Mutations in a minibinder designed against a Kaiserbacteria DNA repair protein domain

The target was the methylated-DNA-[protein]-cysteine S-methyltransferase DNA binding domain-containing protein of Candidatus Kaiserbacteria.

Target sequence: MKRKVLGKTFSERVVELACSVPSGRVTTYGDLARAAGGTPMTAQGISGILGKAEKNGVKGIPWHRIVYSDGRVWLDEEHRDARLKLYKKEKIKLDEKNRVIDFDLKRF

The site comprised the target helix running through Met41 and Lys52, the preceding loop bearing Thr39, and a neighboring patch around Thr9. The starting binder was a helical protein of 91 residues.

Starting sequence: SSELSELMSEFAQFLRKEQGWPPRGAERFVEAFVEEYLRRRRRLSSGGDYRELERVRESMIRELEEIFDFDDEEVREELERILRRFFRGLA

Structure prediction before any mutation:
């Protein structure tokens, strides 16, 4: 029998927690998993969970606010300009290696 | 091996098809899943037996069930079938 914490599944908690990250702050995949009651392996499923939720109609998932454990952001050529505009708007500065400057302070 | 590669493809296809995961996430997760199993198995290598190996496998299946909201028994059964072949191939 599957146990549900607080009447919600892990996937539901992940979506709620991701959407709760405020403008100007960031989180990591590992932090989201731990906050949702998961393990390091379930952190590897976060992008799949959020992608599925988005396909099912959840709006406003702040993908740019979810970063790697060393503060590095994901920037490919296709999404680079849009992502950089979001970081600038939210006053999240990046160093030359695309890591969040003052990561410990921005980490929600 | 080509058998392991085929099993990894099948698992990734399950994630894309049955769970709606985006293209890049499914393949990366399957790679991470294999690496995590091998890591846990390596920790047993100096004294692990079949029961310890089976416990690792069961634990990893349970962790996956926390990721997936399985209300559909047929989908759950399909995933478990894939994983049992996968673990047999990794022996």
């Amino acid at each position: 029998m599957k146990r549900k914490v607080l009447g919600k599944t892990f996937s539901e908690r992940v979506v709620e927690l991701a959407c709760s990250v405020p403008s100007g702050r960031v989180t990591t995949y590992g932090d989201l998993a731990r906050a949702a009651g998961g393990t390091p392996m379930t952190a590897q499923g976060i992008s799949g969970i959020l992608g599925k939720a988005e396909k099912n109609g959840v709006k406003g998932i702040p993908w740019h606010r979810i970063v790697y454990s060393d503060g590095r952001v994901w920037l490919d050529e296709e999404h680079r300009d849009a992502r950089l505009k979001l970081y600038k708007k939210e006053k999240i500065k990046l160093d030359e290696k695309n890591r969040v400057i003052d990561f410990d302070l921005k980490r929600f | 091996s080509s058998e392991l590669s085929e099993l990894m493809s099948e698992f990734a296809q399950f994630l894309r098809k049955e769970q709606g995961w985006p293209p890049r996430g499914a393949e990366r997760f399957v790679e991470a899943f294999v690496e995590e199993y091998l890591r846990r198995r390596r920790r047993l290598s100096s004294g692990g037996d079949y029961r310890e190996l089976e416990r690792v496998r069961e634990s990893m299946i349970r962790e996956l069930e926390e990721i997936f909201d399985f209300d559909d028994e047929e989908v759950r059964e399909e995933l478990e079938r894939i994983l049992r072949r996968f673990f047999r191939g990794l022996a």

All structures and effects on binding were computed, and none was measured. Each step mutated the incumbent, the best binder so far, and was compared with it.

The first step put glutamate in place of Gly20, aspartate in place of Glu65 and serine in place of Asp69. Gly20 had grazed target Lys52 and Lys55, Glu65 had no steady contact, and Asp69 had hydrogen-bonded to target Thr9. The model predicted impaired binding. No reliable pose emerged, leaving the cause open.

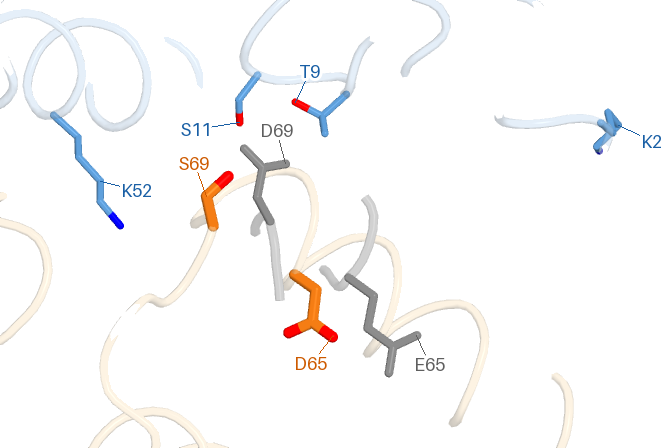
Binder Ser69 and Asp65 near target Thr9, Ser11 and Lys52, with old side chains gray, new ones orange and target residues blue. Throughout, dashed lines are the polar contacts of just the one model drawn; some don't hold up in repeat predictions, and the text doesn't count them.

Next came valine in place of Gln19, asparagine in place of Asp69 and leucine in place of Phe70. The first two had hydrogen-bonded to target Lys52 and Thr9, respectively, while Phe70 had brushed target Lys2. When these mutations were modeled, the complex was destabilized. Its arrangement was uncertain, but both steps so far had removed the charge at binder position 69, a possible shared cause.

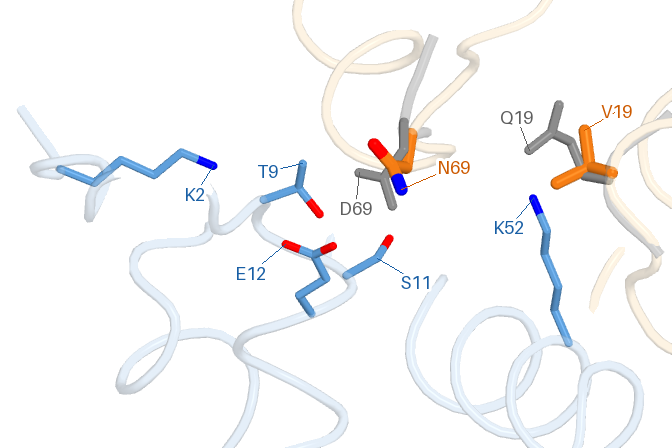
Binder Asn69 and Val19 with target Thr9, Ser11 and Lys52.

The third step introduced leucine in place of Trp21, tyrosine in place of Glu63 and phenylalanine in place of Glu66. Trp21 had covered target Gly45 and Gly48, Glu63 had engaged target Thr39 and Met41, and Glu66 had skimmed target Phe10 and Ser11. This variant was thought to be less able to bind, and could not be placed confidently. Glycines leave a flat helical surface, which leucine may cover less well than a broad indole ring.

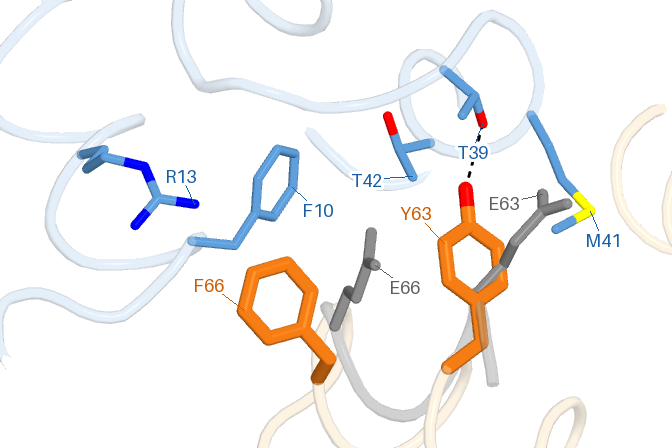
Binder Tyr63 and Phe66 with target Phe10, Thr39 and Met41.

Tyrosine in place of Glu63 was then combined with tyrosine in place of Trp21 and isoleucine in place of Phe29, which had rested on target Gln44 and Gly45. Model output indicated weaker binding, without a dependable pose. Shrinking both rings over the target glycines may have cost contact, although Tyr63 could also have been responsible.

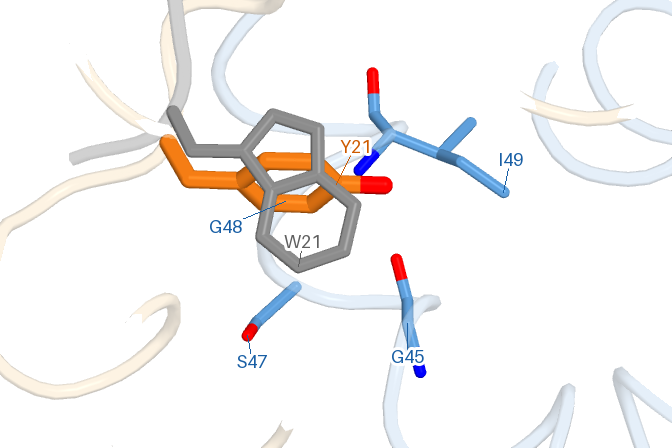
Binder Tyr21, with the variant laid onto the earlier pose, beside target Gly45, Ser47, Gly48 and Ile49.

The fifth step placed glutamate in place of Phe33, alanine in place of Met60 and asparagine in place of Arg76. Phe33 had pressed against target Met41, Met60 had only grazed it, and Arg76 had no steady partner. The modeled complex was destabilized and its geometry unresolved. A carboxylate would probably be a poor neighbor for the nonpolar methionine. The starting design remained the incumbent.

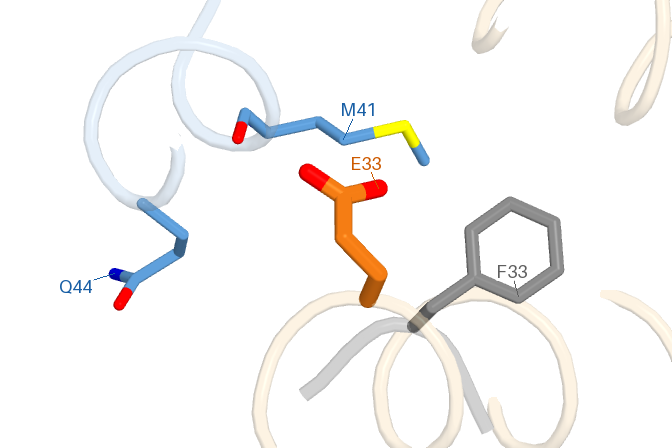
Binder Glu33 with target Met41 and Gln44.

The sixth step brought alanine in place of Gly25, methionine in place of Ile67 and aspartate in place of Phe70. Ile67 had lain against target Thr42 and Ile49, while Gly25 and Phe70 had only brushed the target. The variant was predicted to be far better able to bind and became the incumbent. Met67 reached target Phe10, Thr42 and Gly45, and its backbone hydrogen-bonded to target Ser11. Ala25 lightly touched target Ser47 and Gly48, and Asp70 had no steady contact. Binder Trp21 gained target Lys52, binder Pro22 gained target Gly48, and the bond from binder Gln19 to that lysine shifted to the backbone. Flexible methionine may have bridged the two target patches while alanine steadied the binder's second helix, but neither was tested alone.

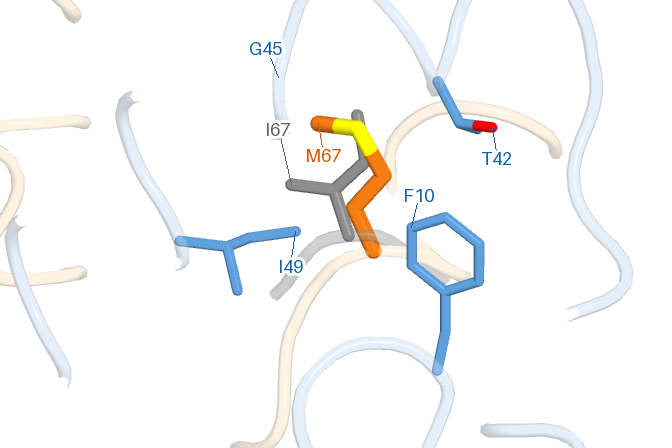
Binder Met67 among target Phe10, Thr42, Gly45 and Ile49.

The following variant had valine in place of Pro22, leucine in place of Ala32 and glutamate in place of Asp70. Pro22 had sat on target Gly48 and Gly51, Ala32 had met target Gln44, and Asp70 had been free. Predicted binding was greatly impaired, and no credible pose was found. Losing proline may have loosened the binder loop, or leucine may have crowded the target glutamine.

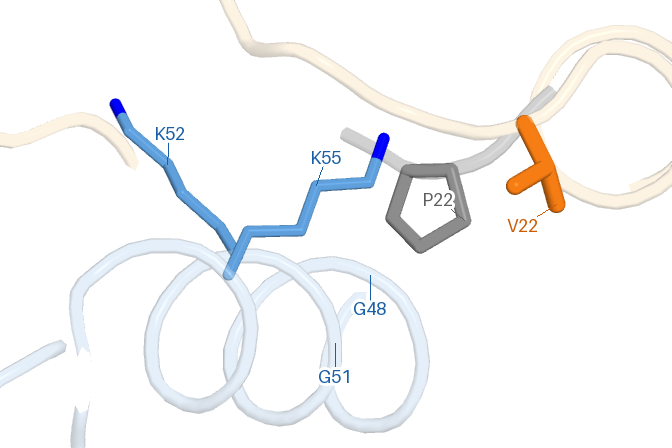
Binder Val22 with target Gly48, Gly51, Lys52 and Lys55.

The eighth step used threonine in place of Ala25, glutamine in place of Met67 and aspartate in place of Phe68. Of these, only Met67 had made substantial target contacts. When modeled, the complex was strongly destabilized and lacked a trustworthy arrangement. Glutamine plausibly suited the nonpolar patch at target Phe10 poorly, and Phe68 may have supported the binder's own fold.

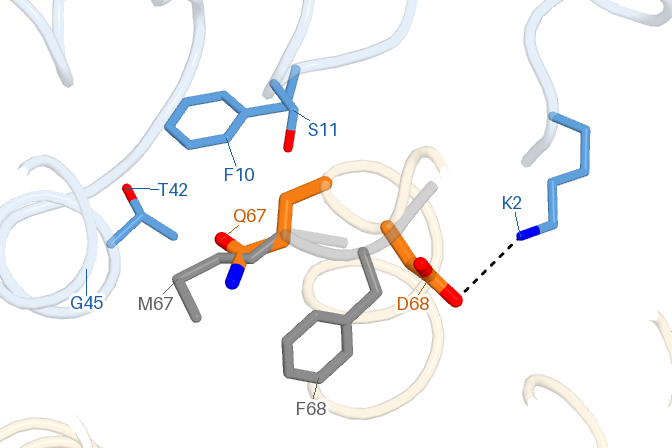
Binder Gln67 and Asp68 near target Phe10, Ser11, Thr42 and Gly45.

The ninth step set aspartate in place of Glu63 and leucine in place of Glu66. Glu63 had hydrogen-bonded to target Thr39 and touched Met41, while Glu66 had formed a salt bridge with target Arg3. The pair was expected to leave the binder better able to bind, and both were carried forward. Asp63 kept the hydrogen bond and fitted against target Thr39, Met41 and Thr42. Leu66 settled on target Phe10, and binder Met67 reached target Ile49. A closer fit and added nonpolar contact may together have outweighed the lost salt bridge.

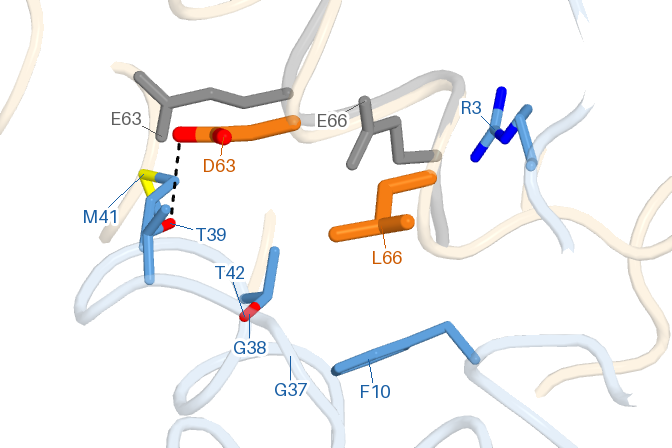
Binder Asp63 and Leu66 with target Arg3, Phe10, Thr39, Met41 and Thr42.

Then came threonine in place of Met67 and alanine in place of Asp69. Met67 had spanned target Phe10, Thr42 and Ile49, and Asp69 now had a hydrogen bond to target Ser11 and a salt bridge to target Lys52. The model predicted much weaker binding. Thr67 kept the backbone bond and the Ile49 contact but lost the other two residues, and Ala69 had no steady partner. Binder Asp70 engaged target Thr9, apparently without compensating for the shortened side chains.

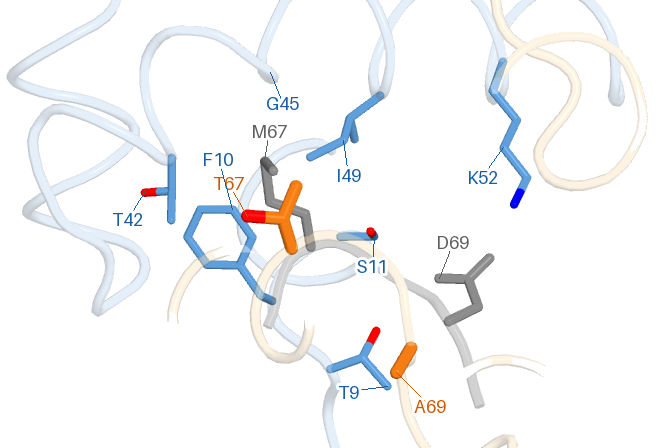
Binder Thr67 and Ala69 with target Phe10, Ser11, Thr42, Ile49 and Lys52.

The eleventh step tested phenylalanine in place of Leu66, the partner of target Phe10, and glutamate in place of Asp69, the partner of target Ser11 and Lys52. The modeled complex was essentially unaffected, and the incumbent stayed. Phe66 additionally reached target Gly37 and Gly38, while Glu69 lay on target Thr9 and hydrogen-bonded to the Phe10 backbone. These gains may have balanced the loss of the Asp69 bonds and of the contact between binder Pro22 and target Gly48.

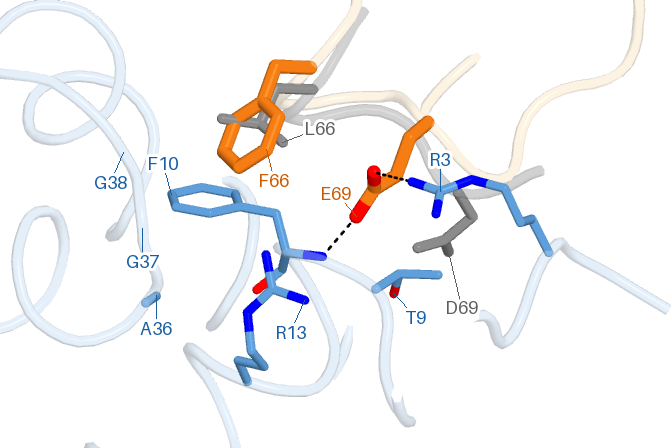
Binder Phe66 and Glu69 with target Thr9, Phe10, Gly37 and Gly38.

The twelfth step combined tyrosine in place of Trp21, alanine in place of Leu64 and tyrosine in place of Glu65. Trp21 had covered target Gly45, Gly48 and Lys52, Leu64 had no steady target contact, and the Glu65 backbone had bonded to target Arg3. The variant was thought to be far less able to bind. Tyr21 retained only Gly48, Tyr65 leaned on Arg3, and binder Met67 lost its bond to target Ser11. The smaller ring at position 21 was a likely contributor, although Ala64 could have weakened the binder's core.

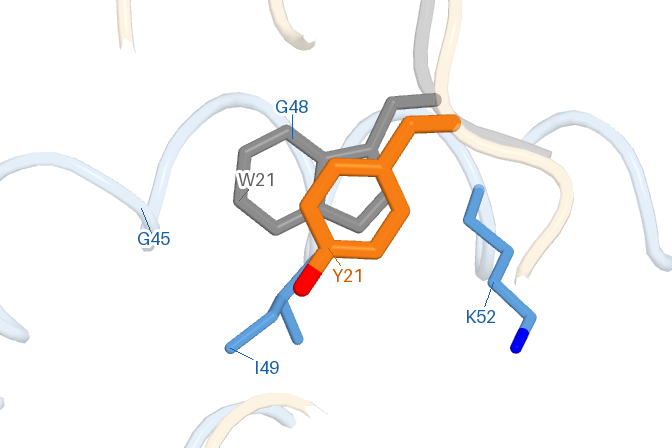
Binder Tyr21 with target Gly45, Gly48, Ile49 and Lys52.

Next were valine in place of Glu65 and leucine in place of Met67, the residues that had engaged target Arg3 and the patch around target Phe10, respectively. Model output indicated impaired binding. Val65 lost the backbone bond, but Leu67 kept all the methionine's contacts and added target Gly45. The contacts thus explained little, though valine's low helix propensity may have mattered.

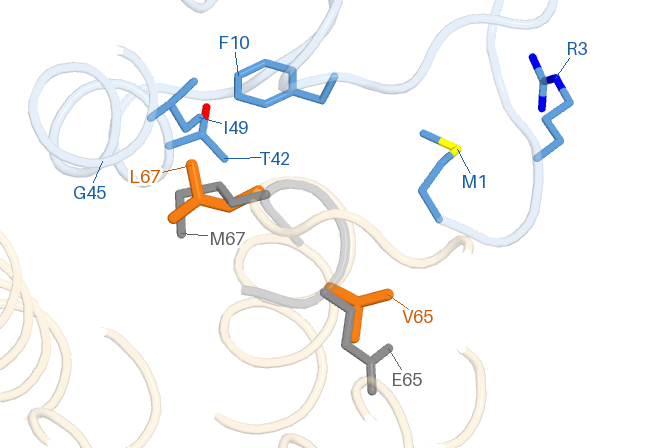
Binder Leu67 and Val65 with target Arg3, Phe10, Thr42, Gly45 and Ile49.

The fourteenth step introduced alanine in place of Gln19, glutamate in place of Asp69 and leucine in place of Asp71. The Gln19 backbone had bonded to target Lys52, Asp69 had engaged target Ser11 and Lys52, and Asp71 had been free. When modeled, the complex was stabilized, and this variant became the incumbent. Ala19 preserved the backbone bond, Glu69 again met target Thr9 and the Phe10 backbone, and Leu71 grazed target Lys52. Binder Asp70 gained target Thr9, while binder Met67 left target Ile49. A better fit around Thr9 may have helped, but Glu69 had brought no net gain alongside Phe66, so credit could not be assigned.

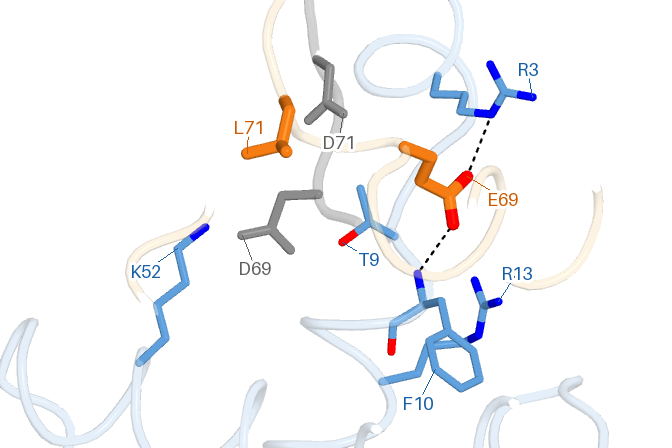
Binder Glu69 and Leu71, with the old binder laid onto the new pose, near target Thr9, Phe10 and Lys52.

The next variant carried alanine in place of Gly20, isoleucine in place of Ala25 and isoleucine in place of Glu73. The Gly20 backbone had bonded to target Lys55, Ala25 had touched target Ser47, and Glu73 had no steady partner. The binder was expected to be less able to bind. Ile25 kept Ser47, but Ala20 traded its bond for contact with target Lys52, which binder Ala19 and Trp21 both lost. The loop may have needed a backbone conformation favored by glycine.

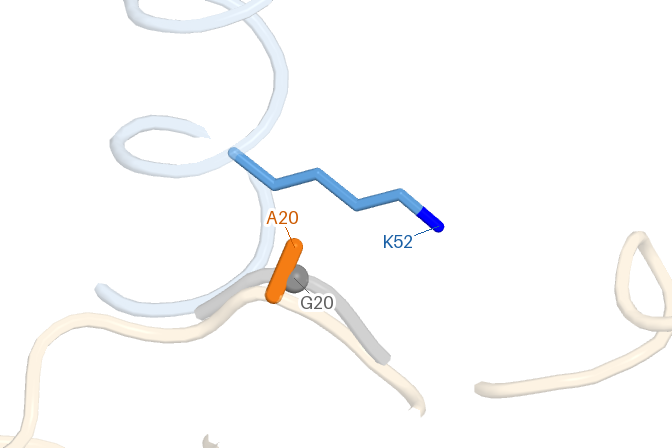
Binder Ala20 beside target Lys52.

The sixteenth step put phenylalanine in place of Ala19, leucine in place of Met67 and methionine in place of Asp72. Through their backbones, Ala19 and Met67 had bonded to target Lys52 and Ser11, respectively, while Asp72 had been free. Predicted binding was greatly impaired. Phe19 kept its bond, but binder Trp21 lost target Lys52. Leu67 still touched target Phe10 and Thr42 but lost the Ser11 bond. Both Leu67 variants had fared worse, suggesting a preference for an unbranched chain without isolating it.

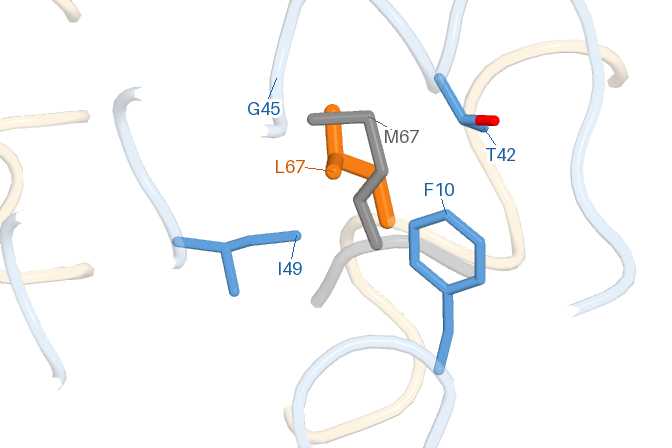
Binder Leu67 with target Phe10, Thr42, Gly45 and Ile49.

The seventeenth step used glutamate in place of Phe29, which had covered target Met41, Gln44 and Gly45, and lysine in place of Glu69, the partner of target Thr9 and Phe10. The modeled complex was strongly destabilized. Glu29 only skimmed Gln44 and Gly45, and Lys69 had no steady contact. Glutamate probably could not replace the ring's flat face, and lysine cannot accept a hydrogen bond from a backbone amide.

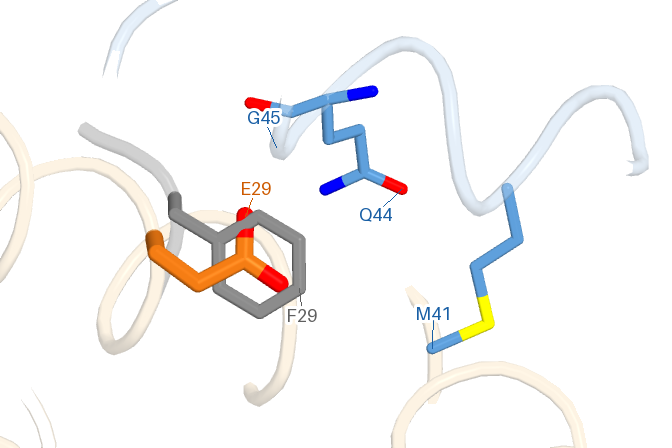
Binder Glu29 with target Met41, Gln44 and Gly45.

The best design was therefore that of the fourteenth step, carrying Ala19, Ala25, Asp63, Leu66, Met67, Glu69, Asp70 and Leu71. Its interface was modeled with confidence, and its predicted binding far exceeded that of the start.

Final sequence: SSELSELMSEFAQFLRKEAGWPPRAAERFVEAFVEEYLRRRRRLSSGGDYRELERVRESMIRDLELMFEDLDEEVREELERILRRFFRGLA

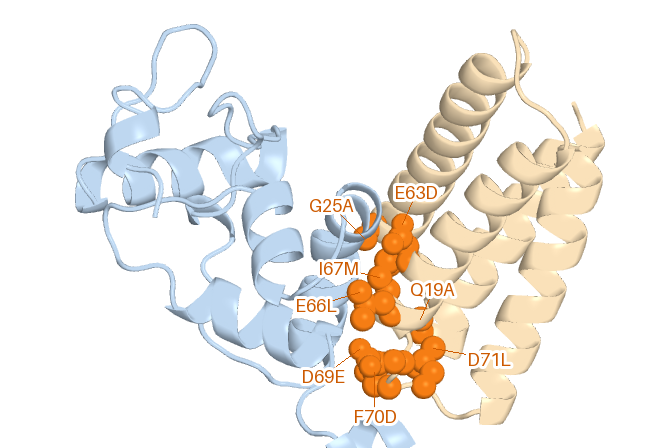
The final complex, with the target pale blue, the binder pale orange and side chains differing from the start as orange spheres.

Although mutations were only tested in groups, the predictions favored broad, nonpolar coverage of the target's glycine-rich helix. Binder Trp21, Pro22 and Phe29 supplied it, with Phe33 against target Met41, small residues at binder positions 25 and 32, and Gly20 in the loop facing target Lys52 and Lys55. Around target Phe10 and Thr42, they favored methionine at binder position 67 and leucine, or possibly phenylalanine, at 66. They also favored acidic binder side chains at the polar edges, with Asp63 at target Thr39 and glutamate or aspartate at position 69 near target Thr9 and Ser11. The binder changes they disfavored were smaller side chains at 21, charge at 29 or 33, tyrosine at 63, polar or branched residues at 67, and loss of the acid at 69.